# A helical minibinder against a Nocardiopsis SsgA family protein

The binder covers a patch of β-strands, with neighbouring loops and a helix, on an SsgA family sporulation and cell division regulator from Nocardiopsis. All structures and binding effects described here are inferred by computation, not observed in experiments.

Target sequence: MVQNTPAQPITHHIVGMLIGPPDTLVTLALSYDAADPYTASLVFPATEGHPDGVVWDIDRGTLAQGLTRPAGDGDVRVAPHTRHGRNPRASRGIALDFFGPGQFARMVLNQTDLTRFLADTYEAVPSGTEPTRLDVDDTIARLLGAA

Starting binder, 66 residues: MTWEEVEELIAKLSQLVDEYIDDDEIVEQVMEMFEKLREELDPEQREILDSAIEILEDKIEDYRSR

Computed backbone of the complex, before any changes:
């Protein structure tokens, strides 16, 4: 039995800080699926309040721009964040601000984690080639006789 | 370790640091215990734990400078 298995999403497990009070250390995954080539996802683990976990989508280009200068696409802003501590080993922080109805949340992630993740995604689907992934899907549909 | 187990480990580390942040000896023992545990992790999981430790060390230093 040979099955045409779809490519697995690129997944990186990382740690971030949800800004409070109190500031809370959170584990999450960064996920990218070439079949949806413009979107990067933050995948949060299940908790008692969210037994299925939480997924937040963000434009990959916006995430990449936010590593060096403020960028946003309405409900999410990404920007460099100055860490307060004196630890020279600490990676530069990147703030992700989420604007929802009646609420605001900020996550600070390590720039090196985001840089590595985005590098893997751009190796798989280079910047500016996102439309060609959609064309592949259309070509496959035509070959199989599907609409 | 599974990623779910790694997530629980990091949550426990953060919880213990927050609970005992006023007691330098206990916090040092907590951090030392988790440094030992990193030997049992896969390289990618070890990176996650190291990142968590680094962030928590910064939090502790900021707390103590007040």
């Amino acid at each position: 039995m040979v099955q045409n298995t779809p490519a697995q999403p690129i997944t990186h497990h990382i740690v971030g800080m949800l800004i409070g009070p109190p500031d809370t250390l959170v584990t999450l995954a960064l996920s990218y699926d070439a079949a949806d080539p413009y979107t990067a996802s933050l995948v949060f683990p299940a908790t008692e309040g969210h037994p299925d976990g939480v997924v937040w989508d963000i434009d990959r280009g916006t995430l990449a721009q936010g590593l060096t200068r403020p960028a946003g696409d309405g409900d999410v802003r990404v920007a460099p964040h100055t860490r307060h501590g004196r630890n020279p080993r600490a990676s530069r922080g990147i703030a992700l601000d989420f604007f929802g109805p009646g609420q605001f949340a900020r996550m600070v992630l390590n720039q090196t984690d985001l840089t590595r993740f985005l590098a893997d995604t751009y190796e798989a689907v280079p910047s500016g080639t996102e439309p060609t992934r959609l064309d592949v899907d259309d070509t496959i549909a035509r070959l199989l006789g599907a609409a | 370790m599974t990623w779910e187990e790694v997530e629980e480990l990091i949550a426990k580390l953060s919880q213990l640091v927050d609970e005992y942040i006023d007691d330098d000896e206990i916090v040092e023992q907590v951090m030392e215990m988790f440094e030992k545990l990193r030997e049992e992790l896969d390289p990618e999981q070890r990176e996650i734990l190291d990142s968590a430790i680094e962030i928590l060390e910064d939090k502790i230093e900021d707390y103590r400078s007040r």

Initially, binder helix 1 lies against target H13, L25 and T27, while helix 3 runs across H13, I14, V15 and L25 and reaches D23, A90 and R116. Each mutant is compared with the parent, the best design up to that point.

## E57D+D62E

E57D+D62E makes predicted binding no different. Both helix 3 positions stay acidic. The shorter D57 still only grazes target N87, and the longer E62 rests against target H84, to no evident benefit.

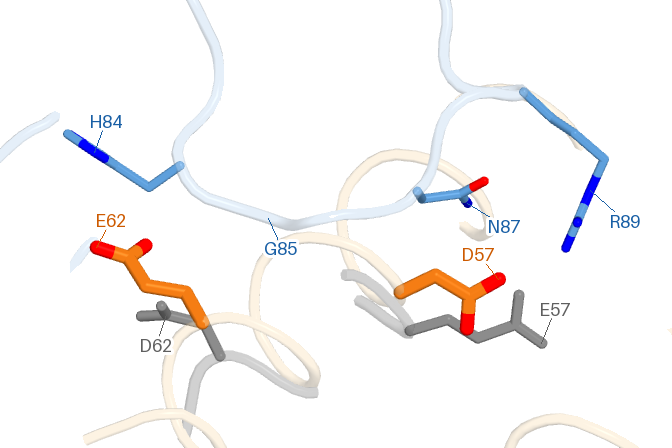
E57D+D62E near target H84, G85, N87 and R89, with old side chains gray, new ones orange and target residues blue. Throughout, dashed lines are the polar contacts of just the one model drawn; the text follows the consensus of the predictions, so the two can differ.

## E54W+E61T

Probably, E54W+E61T leaves the binder holding the target about as tightly. In helix 3, E54 lies against target A90 and hydrogen-bonds to its backbone, whereas W54 meets R92, G93 and N110. T61 remains peripheral. Binder S51 gains a hydrogen bond to target D113, but binder I10 leaves T27, so gains and losses may cancel.

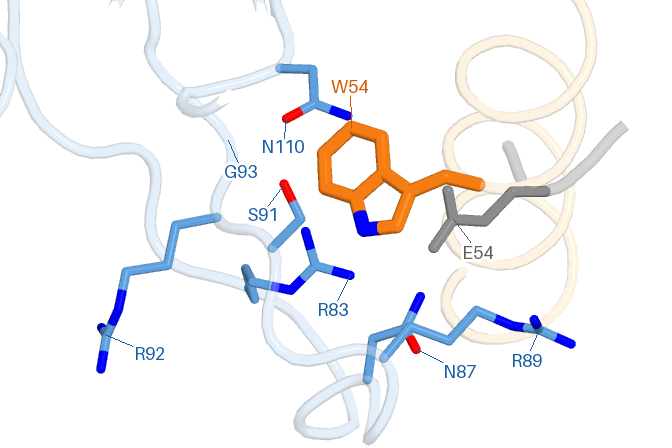
E54W near target R92, G93 and N110.

## E47Q+A52I

The E47Q+A52I mutant falls far short of the parent in predicted binding, and no reliable bound structure emerges. Both sites are in helix 3. Q47 lacks the charge for the salt bridge to target R116, and isoleucine may be too large where A52 meets target V15.

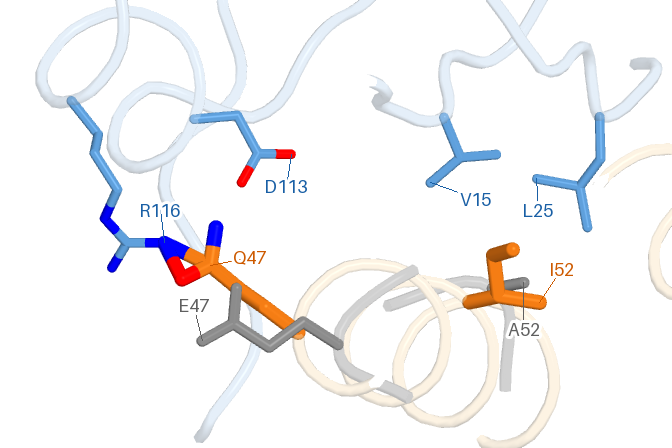
E47Q+A52I near target V15, L25, D113 and R116.

## I10H+I55F

Computed binding decreases with I10H+I55F, and the binder's placement becomes uncertain. In the parent, I10 in helix 1 touches target L25 and T27, and I55 in helix 3 touches L25. A polar histidine may suit this greasy surface poorly, although the pair does not separate its effect from that of phenylalanine.

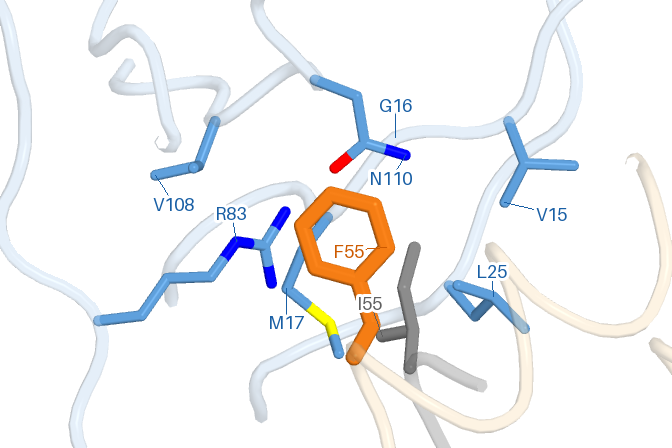
I55F near target V15, M17, L25 and V108.

## I48S+D62E

I48S+D62E makes predicted binding weaker, with no dependable docking position. Since D62E was tolerated earlier, suspicion falls on I48S. A small serine probably cannot replace the nonpolar surface that I48 presents to target H13, I14 and V15.

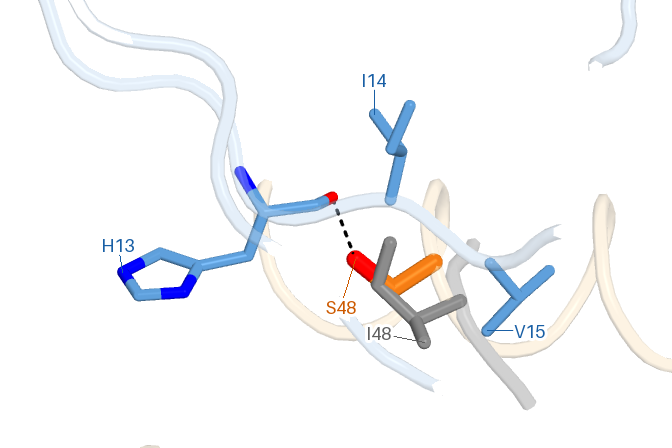
I48S near target H13, I14 and V15.

## E7D+D58T

E7D+D58T probably leaves the binder attached less tightly, and its orientation is unresolved. Shortening E7 in helix 1 may withdraw it from target T27, while D58T removes a helix 3 charge beside target G85 and R86. Either could matter.

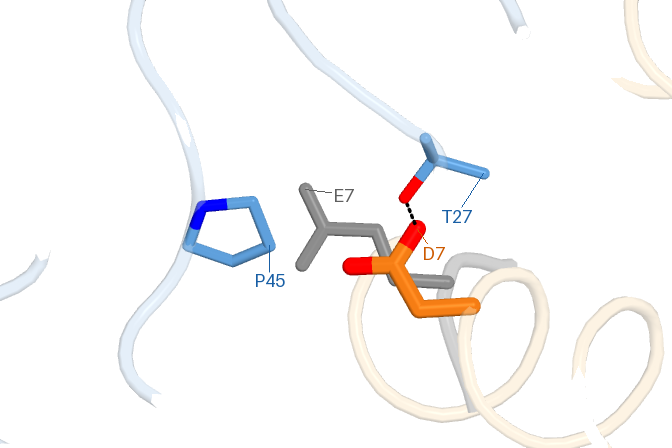
E7D near target T27 and P45.

## E54I

The E54I mutant outperforms the parent in predicted binding and replaces it. Isoleucine gives up the hydrogen bond to target A90 and only brushes N110, so its own contacts do not explain the gain. The benefit may be indirect: binder S51 now hydrogen-bonds to target N110 and D113, and binder I55 reaches G16, although W3, I10 and K59 lose contacts.

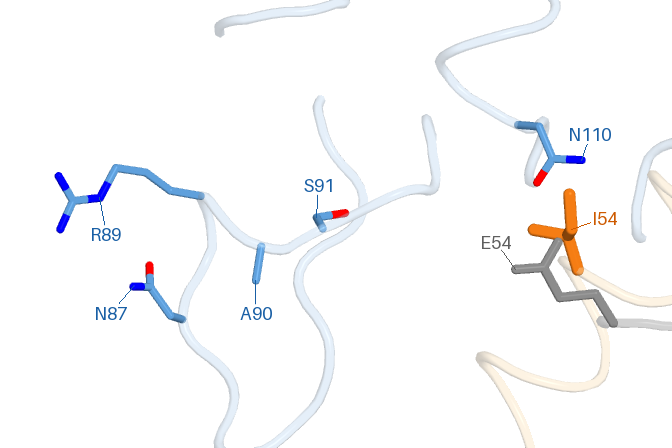
E54I near target N87, R89, A90 and N110.

## S14K+E61K

Modelled binding drops with S14K+E61K. In helix 1, K14 extends beyond target L25 to M17 and T24 and hydrogen-bonds to the D23 backbone. In the current parent, however, binder E61 forms salt bridges with target R83, R86 and R92, and K61 instead puts a positive charge near R92. This reversal plausibly outweighs the added contacts.

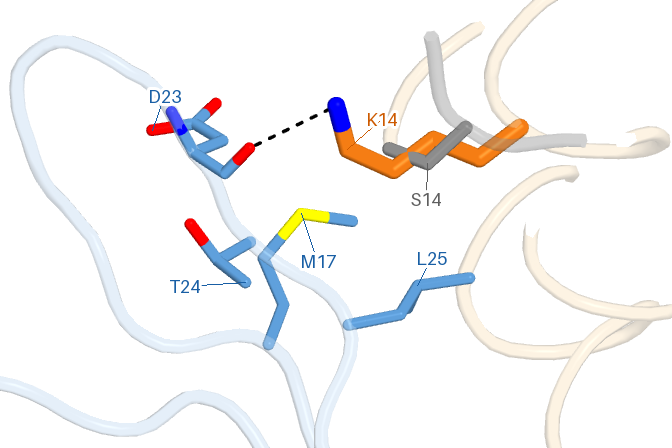
S14K near target M17, D23, T24 and L25.

## E7F+I48T

E7F+I48T makes predicted binding much stronger, and both mutations are carried forward. Where E7 only skims target T27, the F7 ring lies against H13, T27 and L28. T48 retains the contact with target I14 and adds a hydrogen bond to the H13 backbone. Unlike serine, threonine offers a methyl group along with its hydroxyl, which may suit this strand.

The binder also shifts, bringing W3 onto target H13 and I10 onto V15 and T27, while S51 loses its hydrogen bonds. Neither mutation can be credited alone.

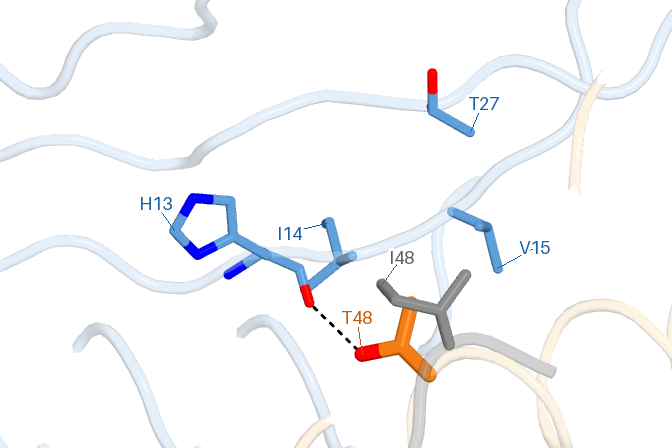
I48T near target H13, I14, V15 and T27.

## I55F+D58E

Probably, I55F+D58E leaves the binder gripping more tightly, and it becomes the parent. F55 keeps the isoleucine's contacts with target V15, G16, M17 and L25 and extends to R83, V108, L109 and N110, apparently filling a broad, largely nonpolar site. The longer E58 leaves target N87 for G85 and a salt bridge with R83. Binder S51 and E57 hydrogen-bond to N110 and N87, respectively.

The individual contributions are unknown, but phenylalanine clearly fits in this background, adding to the suspicion that I10H caused the earlier setback.

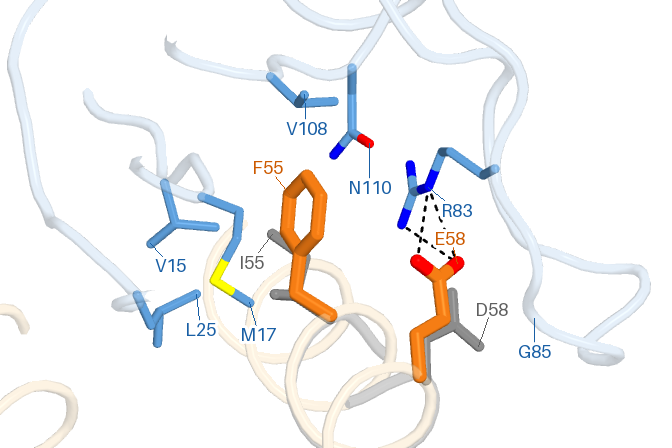
I55F+D58E near target V15, M17, L25, R83, G85, V108 and N110.

## E47M

The E47M mutant parallels the parent in predicted binding and is not retained. Methionine lies along target R116 in place of the salt bridge, and binder E61 gains a salt bridge with R86. The charge at position 47 thus seems dispensable here, which hints that A52I was the more damaging half of E47Q+A52I.

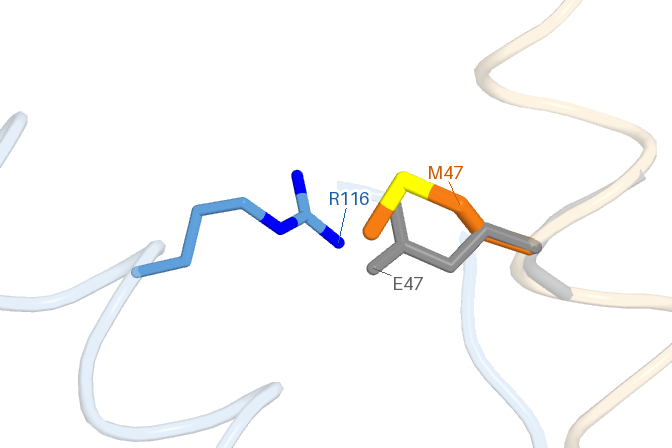
E47M beside target R116.

## D50S

No appreciable change in binding is computed for D50S, and the parent stands. D50 in helix 3 lies at the limit of contact with target R89, and S50 has no persistent partner, so little appears to be at stake.

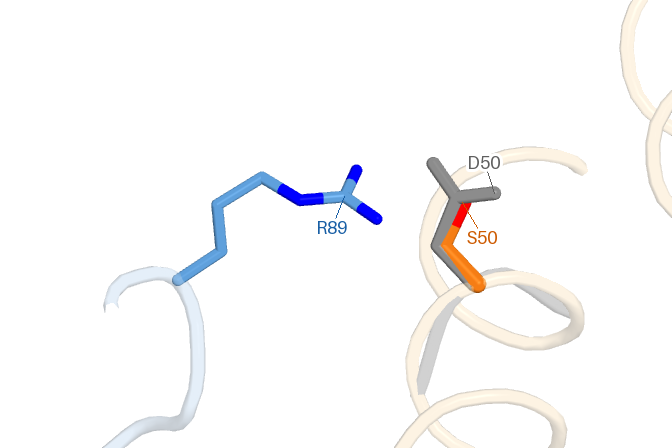
D50S near target R89.

## W3N+E47D

W3N+E47D makes predicted binding much weaker. W3 in helix 1 rests against and hydrogen-bonds to target H13, and E47 pairs with R116, but neither shorter replacement holds a contact. Binder F7, I10 and T48 also lose interactions. Given the tolerance for E47M, loss of the tryptophan is the likelier cause, although it is not isolated.

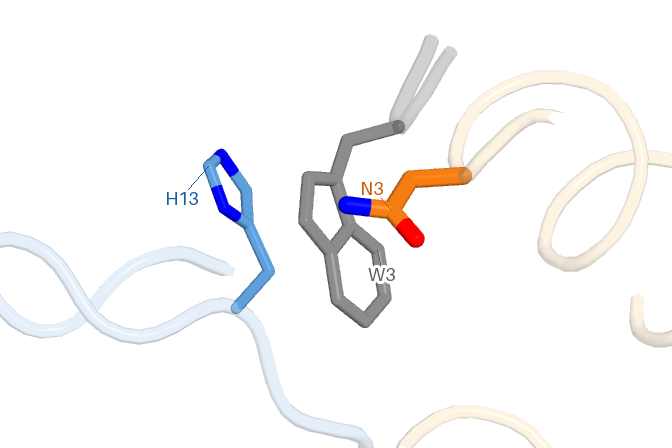
W3N beside target H13.

## I54E+F55T

I54E+F55T probably leaves the binder bound far less tightly. In the parent, I54 now lies against target N87, R89 and A90, whereas E54 finds no stable partner. T55 keeps only M17 and L25 from the broad site covered by phenylalanine. Both mutations remove nonpolar surface, a likely reason for the large loss.

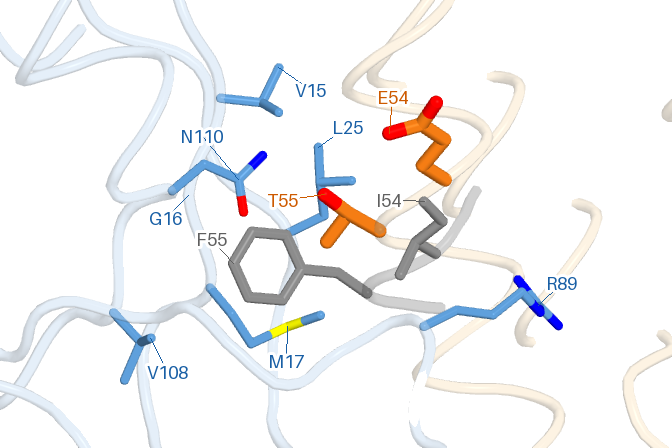
I54E+F55T near target V15, M17, L25, R89, V108 and N110.

## A52D+I54L

The A52D+I54L mutant greatly underperforms the parent in predicted binding and cannot be placed with confidence. Leucine is a conservative replacement beside the target's N87–A90 loop, whereas aspartate would press a charge against target V15. As with A52I, the inference is that position 52 needs a small, nonpolar residue.

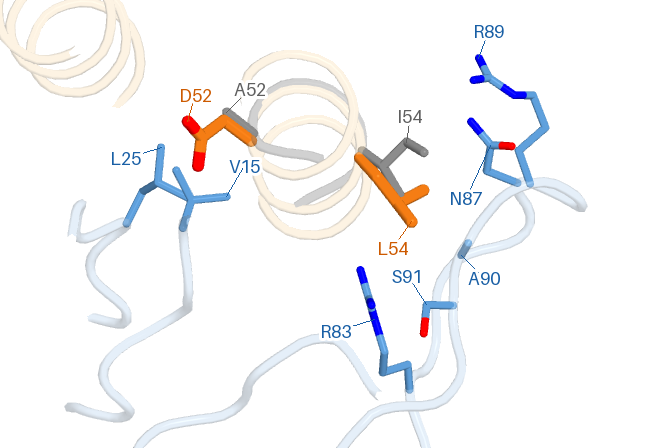
A52D+I54L laid onto the parent's pose, near target V15, L25, N87, R89 and A90.

## E58Y

Computed binding falls sharply with E58Y. Tyrosine touches target R83 and A90 but cannot form the salt bridge, and binder I54 loses N87. This single mutation suggests that contact with R83 is not enough, and that the acid is better suited to this basic loop.

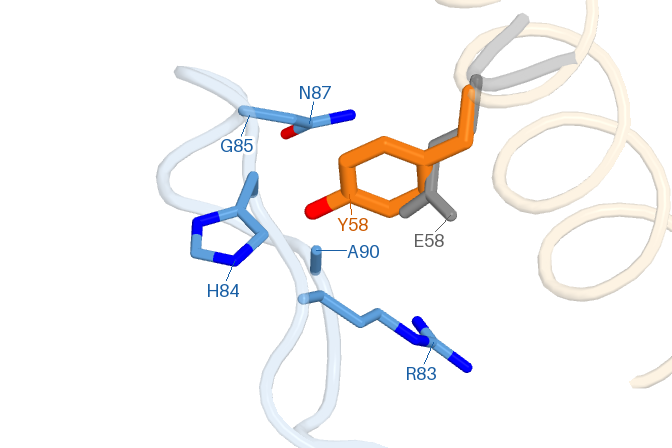
E58Y near target R83, G85, N87 and A90.

## D50Q+E57K

D50Q+E57K makes predicted binding weaker. Neither new side chain keeps a target contact. The hydrogen bond from E57 to target N87 disappears, and binder I54 and F55 lose some contacts with the loop. Because D50S was neutral, the likelier cause is lysine facing this arginine-rich region.

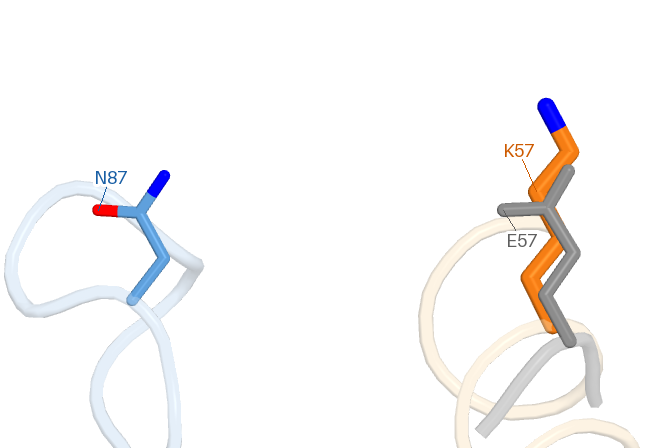
E57K beside target N87.

## I54R+E57K

I54R+E57K probably leaves the binder holding less tightly. R54 abandons target N87, R89 and A90 and just reaches N110, while K57 again has no partner. Repulsion from the target's arginines is a plausible explanation, but any separate cost of R54 is unresolved.

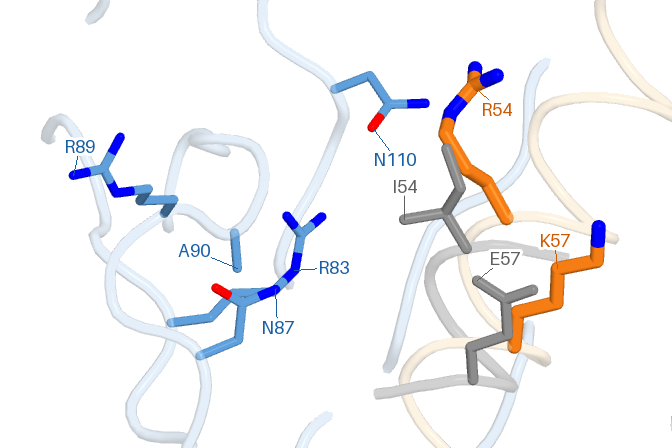
I54R+E57K near target R83, N87, R89, A90 and N110.

## The resulting design

The best design is E7F+I48T+E54I+I55F+D58E. It is predicted to bind far better than the starting binder, and its interface is modelled with confidence.

Final sequence: MTWEEVFELIAKLSQLVDEYIDDDEIVEQVMEMFEKLREELDPEQRETLDSAIIFLEEKIEDYRSR

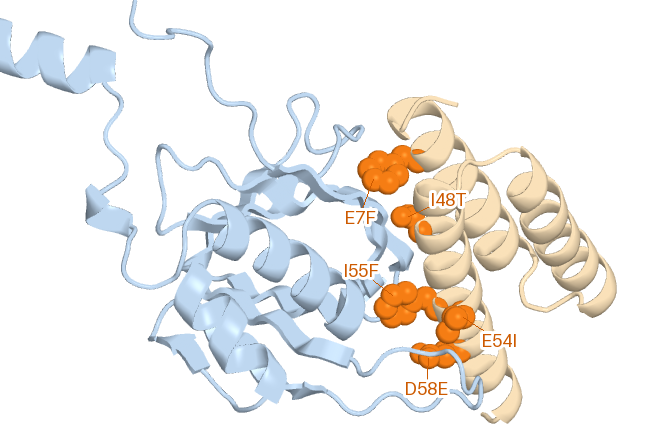
The whole final complex, with the target pale blue, the binder pale orange and side chains that differ from the start as orange spheres.

## What the predictions favor

On the target's strands, the predictions favor aromatic and nonpolar binder residues: W3 and F7 around H13 and T27, I10 and a small A52 against V15, and F55 across the site spanning M17, L25 and V108. Binder T48 combines nonpolar contact with a hydrogen bond to the target H13 backbone.

Along the target's basic loop, they favor isoleucine at binder position 54, a glutamate at 58 to pair with R83, and an acid at 57 near N87. Positions 47, 50 and 62 tolerate some substitution.

The changes to avoid are positive charges facing that loop, tyrosine at 58, bulk or charge at 52, and small or polar replacements for W3, I10 and F55. Most of these warnings come from paired mutations, so their assignment to individual residues remains an inference.